# Designing a nanobody against a helical face of Corynebacterium Fic

The site on the cell filamentation protein Fic from Corynebacterium posed a problem of mixed chemistry. Its helices carried leucine, valine and isoleucine side chains close beside glutamates and arginines. A binder had to cover the nonpolar patches without shutting charged groups away from water and leaving them unpartnered.

The target sequence, which may be one domain of the protein, was: MTPEQLLLVAREFCAQHKVTVTNFGALVAAASLSTAKMEGIAIHGNRVQAARAMRDLLVAYPALNAHNDAFATVCARVYMEIEDRLSLR

The starting binder, a 118-residue nanobody, was: QVQLVQSGGGLVQAGGSLRLSCAASVRISSLLSLGWYRQAPGKQRELVADIILLSGANYADSGKGRFTISRDNAKNTVYLQMNRLKPEDTAVYYCHAVTISDEVRSAWGQGTQVTVSS

Structure prediction before any mutation:
Amino acid sequence: MTPEQLLLVAREFCAQHKVTVTNFGALVAAASLSTAKMEGIAIHGNRVQAARAMRDLLVAYPALNAHNDAFATVCARVYMEIEDRLSLR
Amino acid sequence: QVQLVQSGGGLVQAGGSLRLSCAASVRISSLLSLGWYRQAPGKQRELVADIILLSGANYADSGKGRFTISRDNAKNTVYLQMNRLKPEDTAVYYCHAVTISDEVRSAWGQGTQVTVSS
């Protein structure tokens, strides 16, 4: 998942829940974590582990002024849906 | 709940073209993905093309170079332009959407038959 994709998710979530992004660095960090590799090898064992890591990061390092637990869950779900689609080709 | 209404389809000769349409009941900018699957008799439903957020269009190899997915945000509609159709493209085509919201995970259109005769 790219930072730009995650920003789009954040914009839709914020509009729905009447909240604002207060830490764009958290969004970039979460998106970067979802695709992180060491020496060309993914640091997560599978997509589920990557999604969980991204959720946990956003809970610990909030991006929004409120509703960060719910936002983190939505981001992880969106990551899983994107990765399921990309794995088809 | 997202509703998807399909139109287009029908019978066409090999080498011909068809355009499929799918209108969503919500703004398509609020969708994670919107696109097309197909299912031929005796085969599994397969992805044809979709649009995933800012990643652009994704195409299955079977239609790559012949099919174009596009969208009209003002009409909440996605289109599949299918050119140079082959008999192997004969299938029921389904519009599919996935939401960003927690309430509705995915929705399917009613399906439309595309038949390509030789």

All structures here were generated by a model, and all outcomes were computed from them rather than measured. Residues are numbered sequentially along each chain, not by an antibody scheme. Each variant carried one binder mutation and was compared with the parent sequence, meaning the best design up to that point.

## Contacts along the target's Arg77 to Arg85 stretch

Mutating Asp50 to Ser in CDR2 reduced predicted binding. The aspartate had formed a salt bridge with the target's Arg85, whereas the serine variant could not be placed reliably on the target. Serine is shorter and uncharged, so the missing charge pair was a plausible cause. Asp50 stayed.

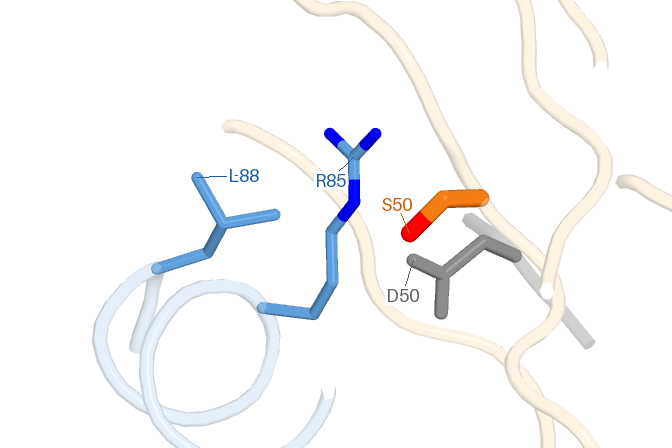
Asp50 to Ser near the target's Arg85 and Leu88, with the old side chain in gray, the new one in orange and target residues in blue. These views use one predicted model apiece and draw its polar contacts as dashes; the text counts only contacts that most of the models share.

With Val104 to Thr in CDR3, computed binding went up, and this variant became the parent sequence. The valine had only grazed the target's Arg77, and the threonine made no consistent contact. A hydroxyl in place of a methyl may have suited an exposed position, but the contacts did not explain the gain.

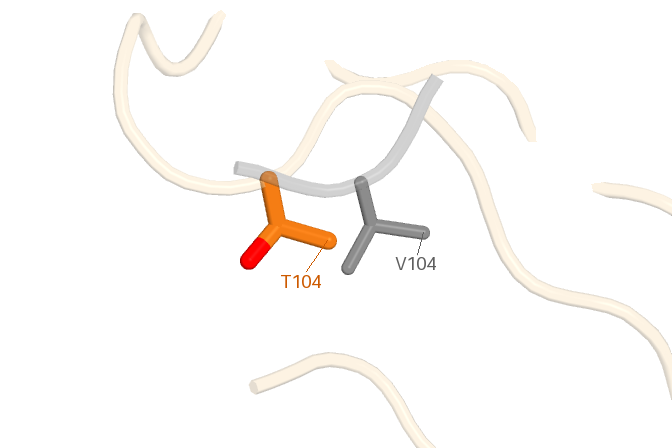
Val104 to Thr, with no target residue close enough to be drawn.

Leu32 to Phe in CDR1 underperformed in silico and was set aside. The leucine had rested against the target's Val78, Glu81 and Ile82. With phenylalanine, the model found no dependable binding arrangement, suggesting that the larger ring was hard to accommodate in this parent sequence.

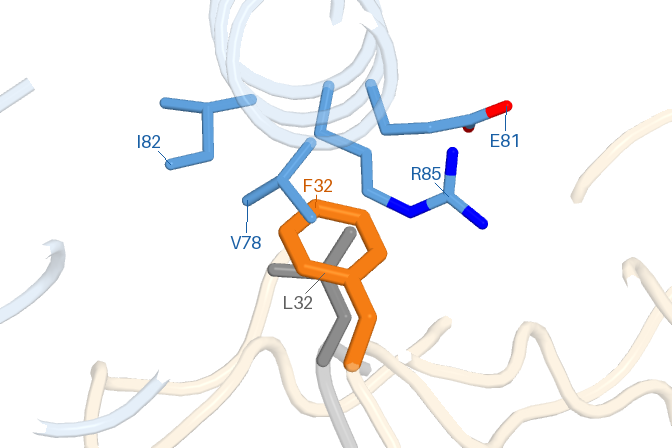
Leu32 to Phe beside the target's Val78, Glu81, Ile82 and Arg85.

Val98 to Ile in CDR3 left predicted binding essentially unchanged. Both side chains lay against the target's Glu81, so the extra carbon found no new partner. The parent sequence kept valine.

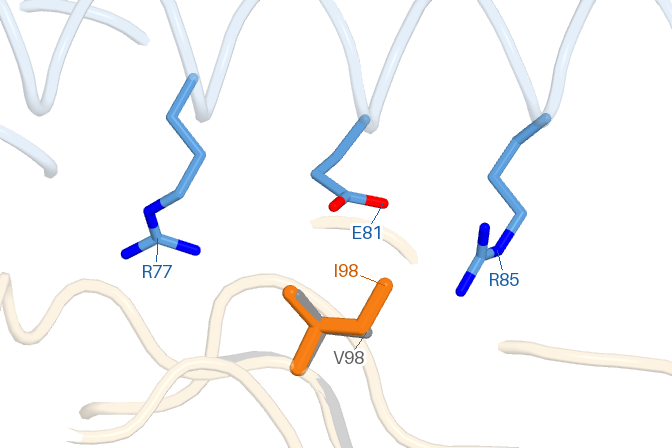
Val98 to Ile with the target's Arg77, Glu81 and Arg85.

Thr99 to Val was predicted to be tolerated, though it offered no advantage and was not adopted. The threonine's backbone had hydrogen-bonded to the target's Arg77, while valine had no persistent contact. In CDR2, Leu53 also lost its contacts with the target's Gln5 and Leu8, and Leu54 lost touch with Gln5. The contacts did not show why these losses cost so little.

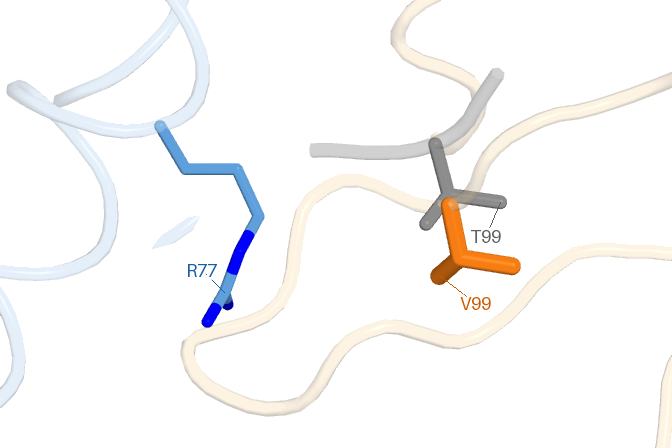
Thr99 to Val next to the target's Arg77.

## The CDR3 tip and the flank of CDR2

Computed binding held about level for Asp102 to His, and the aspartate was retained. It had hydrogen-bonded to the target's His17 and leaned on Val74, whereas histidine engaged nothing consistently. Those contacts therefore seemed dispensable, perhaps because water competes well for polar groups at an interface rim.

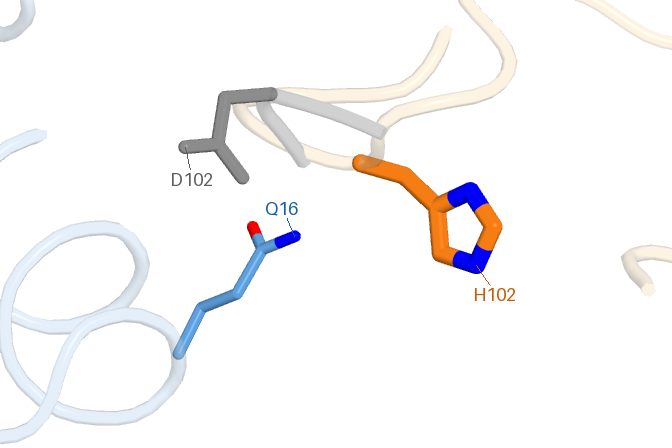
Asp102 to His near the target's Gln16, with the old binder laid onto the new pose.

Ser55 to Leu made the nanobody much less likely to bind, by the model. The serine had just brushed the target's Gln5, and the leucine variant had no trustworthy pose. A bulky nonpolar group may have crowded the interface or disturbed the CDR2 turn, so serine remained.

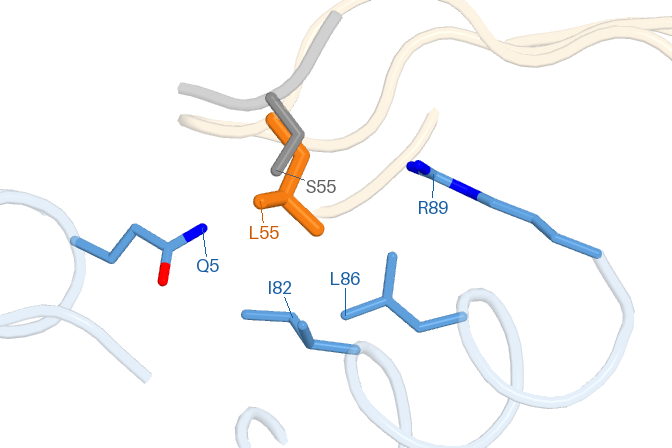
Ser55 to Leu laid onto the earlier design's pose, with the target's Gln5, Ile82, Leu86 and Arg89.

Asn58 to Tyr was predicted to be severely damaging and was discarded. The asparagine had made no lasting target contact, yet the tyrosine variant could not be docked with confidence. No lost interaction accounted for this, although the ring might have obstructed the approach.

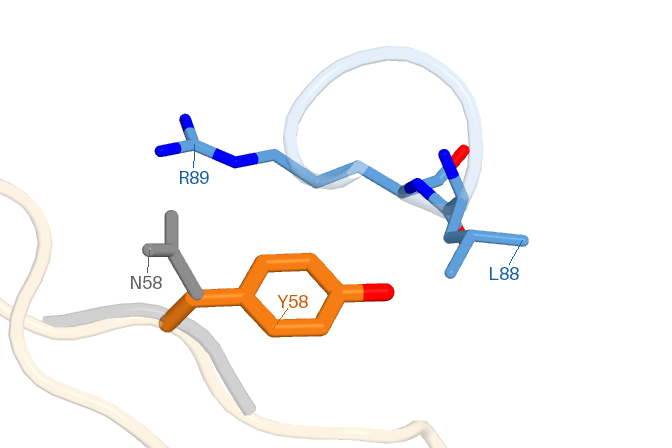
Asn58 to Tyr laid onto the earlier design's pose, near the target's Leu88 and Arg89.

Asn58 to Pro also reduced predicted binding sharply and was dropped. Again, a residue with no regular target contact gave way to one that left the pose uncertain. Proline restricts the backbone and lacks an amide hydrogen. That two such different replacements fared alike suggested that asparagine helped maintain the local shape of CDR2.

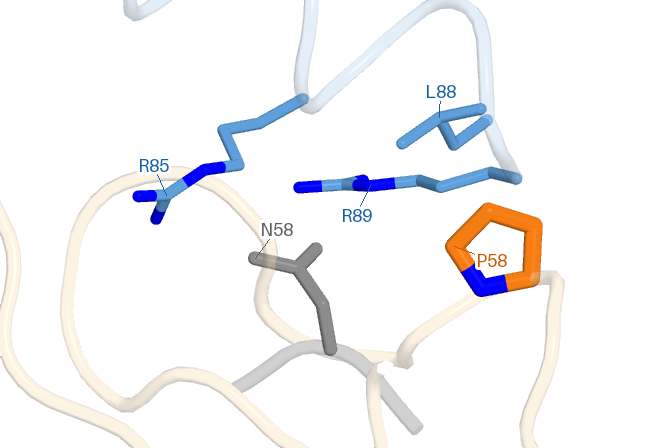
Asn58 to Pro laid onto the earlier design's pose, near the target's Arg85, Leu88 and Arg89.

## CDR2 and CDR1 at the target's N-terminal helix

Leu54 to Gly improved predicted binding and was carried forward alongside Thr104. The leucine had pressed against the target's Glu4, Gln5 and Leu8, while glycine only skimmed Gln5 and Leu8. Since less contact gave a better result, the leucine may have been holding the loop in an awkward position. Glycine also permits backbone angles that could have relaxed the turn.

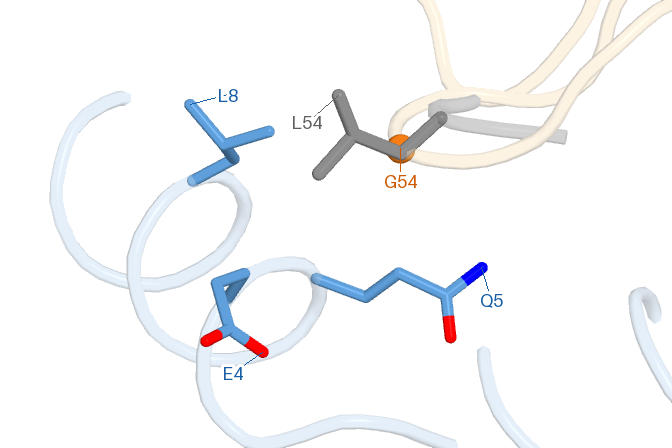
Leu54 to Gly facing the target's Glu4, Gln5 and Leu8.

The Leu53 to Val variant underperformed badly in silico, so leucine stayed. Both residues made a backbone hydrogen bond to the target's Gln5 and touched Leu8, but in the variant the binder's Val98 lost contact with the target's Glu81. The shorter, beta-branched side chain may have shifted how the whole nanobody sat, an effect that the local contacts would not reveal.

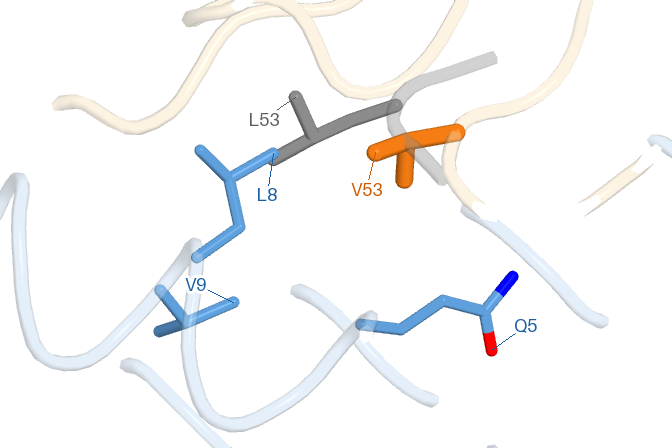
Leu53 to Val with the target's Gln5, Leu8 and Val9.

Leu32 to Phe, now made in the parent sequence containing Gly54, was predicted to be advantageous and was kept. Leucine had contacted the target's Val78, Glu81 and Ile82. The ring retained Val78 and Ile82, left Glu81, and reached Met1, Gln5 and Val9, spanning a largely nonpolar patch between the helices. In CDR3, Thr99 gained a hydrogen bond to the target's Arg77, Ser106 gained one to Glu81, and Asp102 came against Ala70.

Only Gly54 distinguished this variant from the earlier Phe32 variant. Removing the leucine at 54 had plausibly allowed the binder to settle so that the ring fitted.

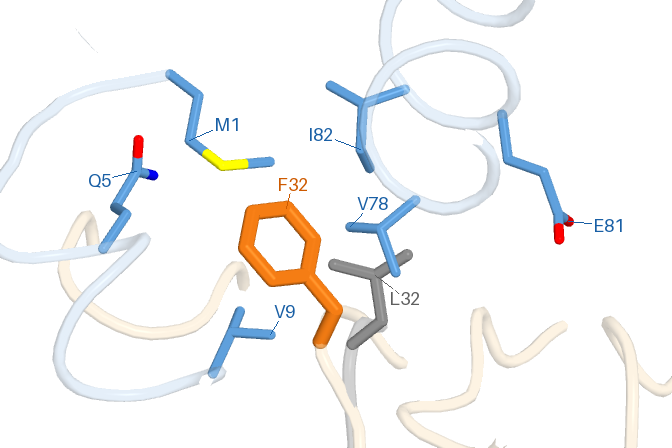
Leu32 to Phe among the target's Met1, Gln5, Val9, Val78, Glu81 and Ile82.

## Polar contacts with the target's Arg85, Glu81 and Arg77

Computed binding fell steeply with Asp50 to Gln, which was not retained. Glutamine still touched and hydrogen-bonded to the target's Arg85, but could not reproduce the salt bridge. The binder's Phe32 also lost the target's Met1 and Gln5, and Thr99 lost its hydrogen bond to Arg77. Together with the serine result, this pointed to a need for negative charge at position 50.

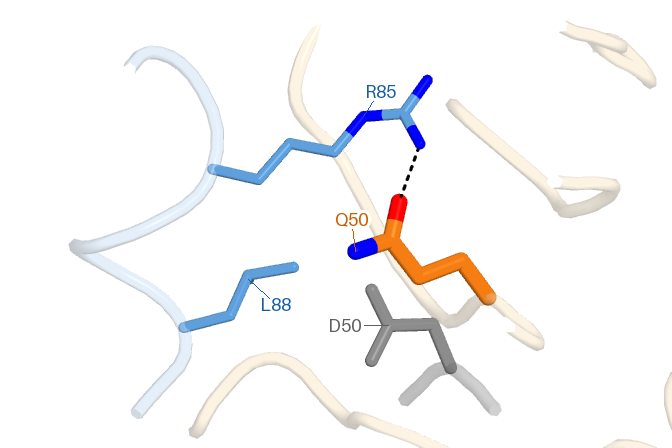
Asp50 to Gln beside the target's Arg85 and Leu88.

Ser106 to Pro left the binder far less likely to bind, by the model, and serine was kept. Its hydrogen bond to the target's Glu81 became a simple surface contact. Proline cannot donate a hydrogen bond to a carboxylate, and it may also have distorted the base of CDR3.

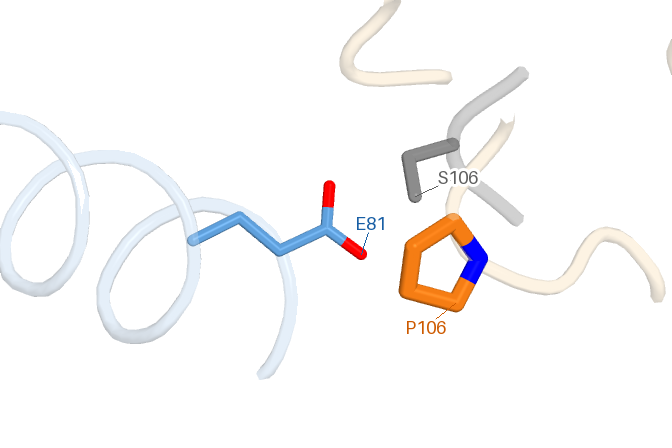
Ser106 to Pro opposite the target's Glu81.

For Ser101 to Tyr, predicted binding was greatly reduced, and the parent sequence stood. The serine's backbone had hydrogen-bonded to the target's Arg77, but the tyrosine variant yielded no credible pose. Tyrosine has the same backbone groups, so its bulk was the likelier problem, perhaps keeping the loop from lying close to the target.

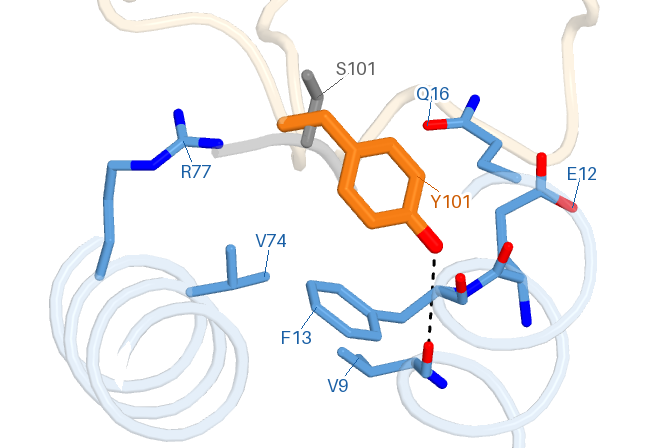
Ser101 to Tyr with the target's Val9, Glu12, Phe13, Gln16, Val74 and Arg77.

Ser106 to Ala was predicted to be strongly damaging and was rejected. The hydrogen bond to the target's Glu81 disappeared, with no stable contact replacing it. The binder also lost the contact of Phe32 with the target's Met1, and the backbone hydrogen bonds of Leu53 to Gln5 and Ile100 to Gln16. Alanine removes the hydroxyl without imposing proline's rigidity, so the lost hydrogen bond was the simplest explanation for both results at 106.

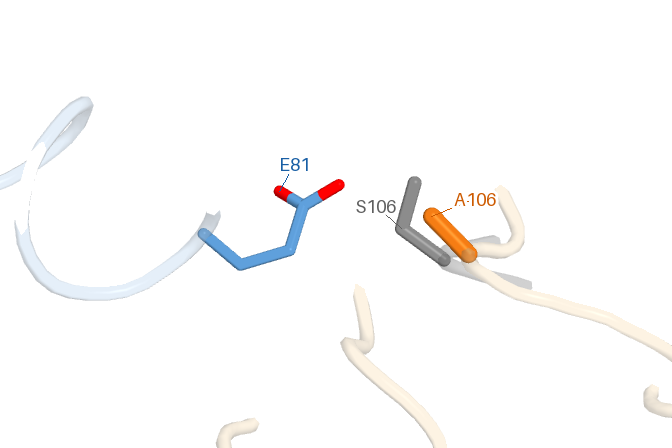
Ser106 to Ala opposite the target's Glu81.

## The nonpolar patch around the target's Val78 and Ile82

Val98 to Ile, made with Gly54 and Phe32 present, outperformed the parent sequence in silico and replaced it. Valine had by then been touching the target's Val78 and Glu81. Isoleucine kept both and extended to Ile82, which the binder's Ile52 now also contacted. The earlier mutations had apparently brought this nonpolar surface within reach of the extra carbon, though their separate contributions were not resolved.

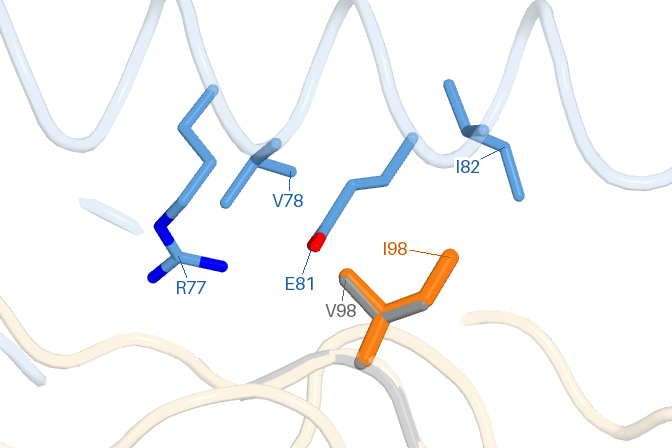
Val98 to Ile against the target's Arg77, Val78, Glu81 and Ile82.

Phe32 to Asp sent computed binding far down, and phenylalanine stayed. The ring had covered the target's Met1, Gln5, Val9, Val78 and Ile82, while the aspartate variant had no well-defined pose. A small carboxylate would probably leave that pocket unfilled and be costly to bury among nonpolar groups.

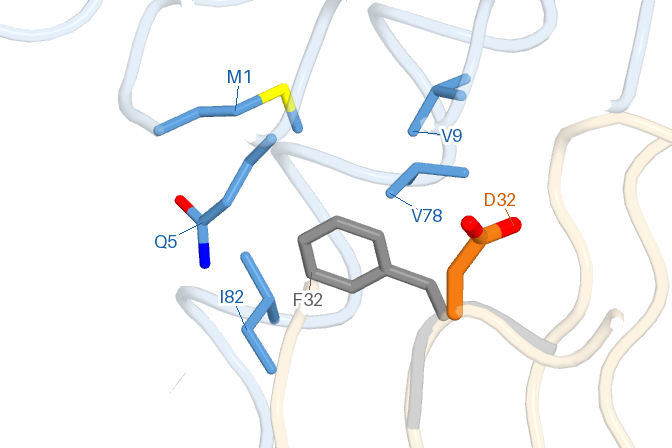
Phe32 to Asp laid onto the earlier design's pose, with the target's Met1, Gln5, Val9, Val78 and Ile82.

## The interface as a whole

The best design combined Val104 to Thr, Leu54 to Gly, Leu32 to Phe and Val98 to Ile. Its predicted binding was much improved over the start, although the modelled interface was only moderately confident.

Its sequence was: QVQLVQSGGGLVQAGGSLRLSCAASVRISSLFSLGWYRQAPGKQRELVADIILGSGANYADSGKGRFTISRDNAKNTVYLQMNRLKPEDTAVYYCHAITISDETRSAWGQGTQVTVSS

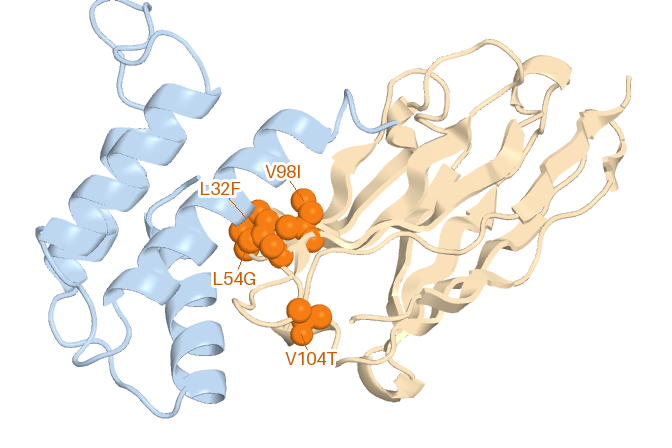
The whole final complex, with the target in pale blue, the binder in pale orange and the side chains that differ from the start as orange spheres.

The predictions favored a nonpolar center, with the binder's Phe32 bridging the target's Val9, Val78 and Ile82, and Ile98 covering the latter two. Both mutations helped only after other changes, beginning with glycine at 54, so a result in one parent sequence was a poor guide to another.

Around that center, the model preferred a carboxylate at binder position 50 for the target's Arg85, a hydroxyl at 106 for Glu81, and leucine at 53 against Leu8. The binder's Arg27 also paired with the target's Glu12, and framework residues Tyr37, Arg45 and Leu47 met the target's C-terminal end, but these positions were not varied.

The predictions argued against a negative charge at binder position 32, neutral replacements at 50, valine at 53, bulk at 55 or 101, tyrosine or proline at 58, and losing the hydroxyl at 106. Overall they favored a well-filled hydrophobic pocket, matched polar partners beside it, and small residues in the neighboring loop turns.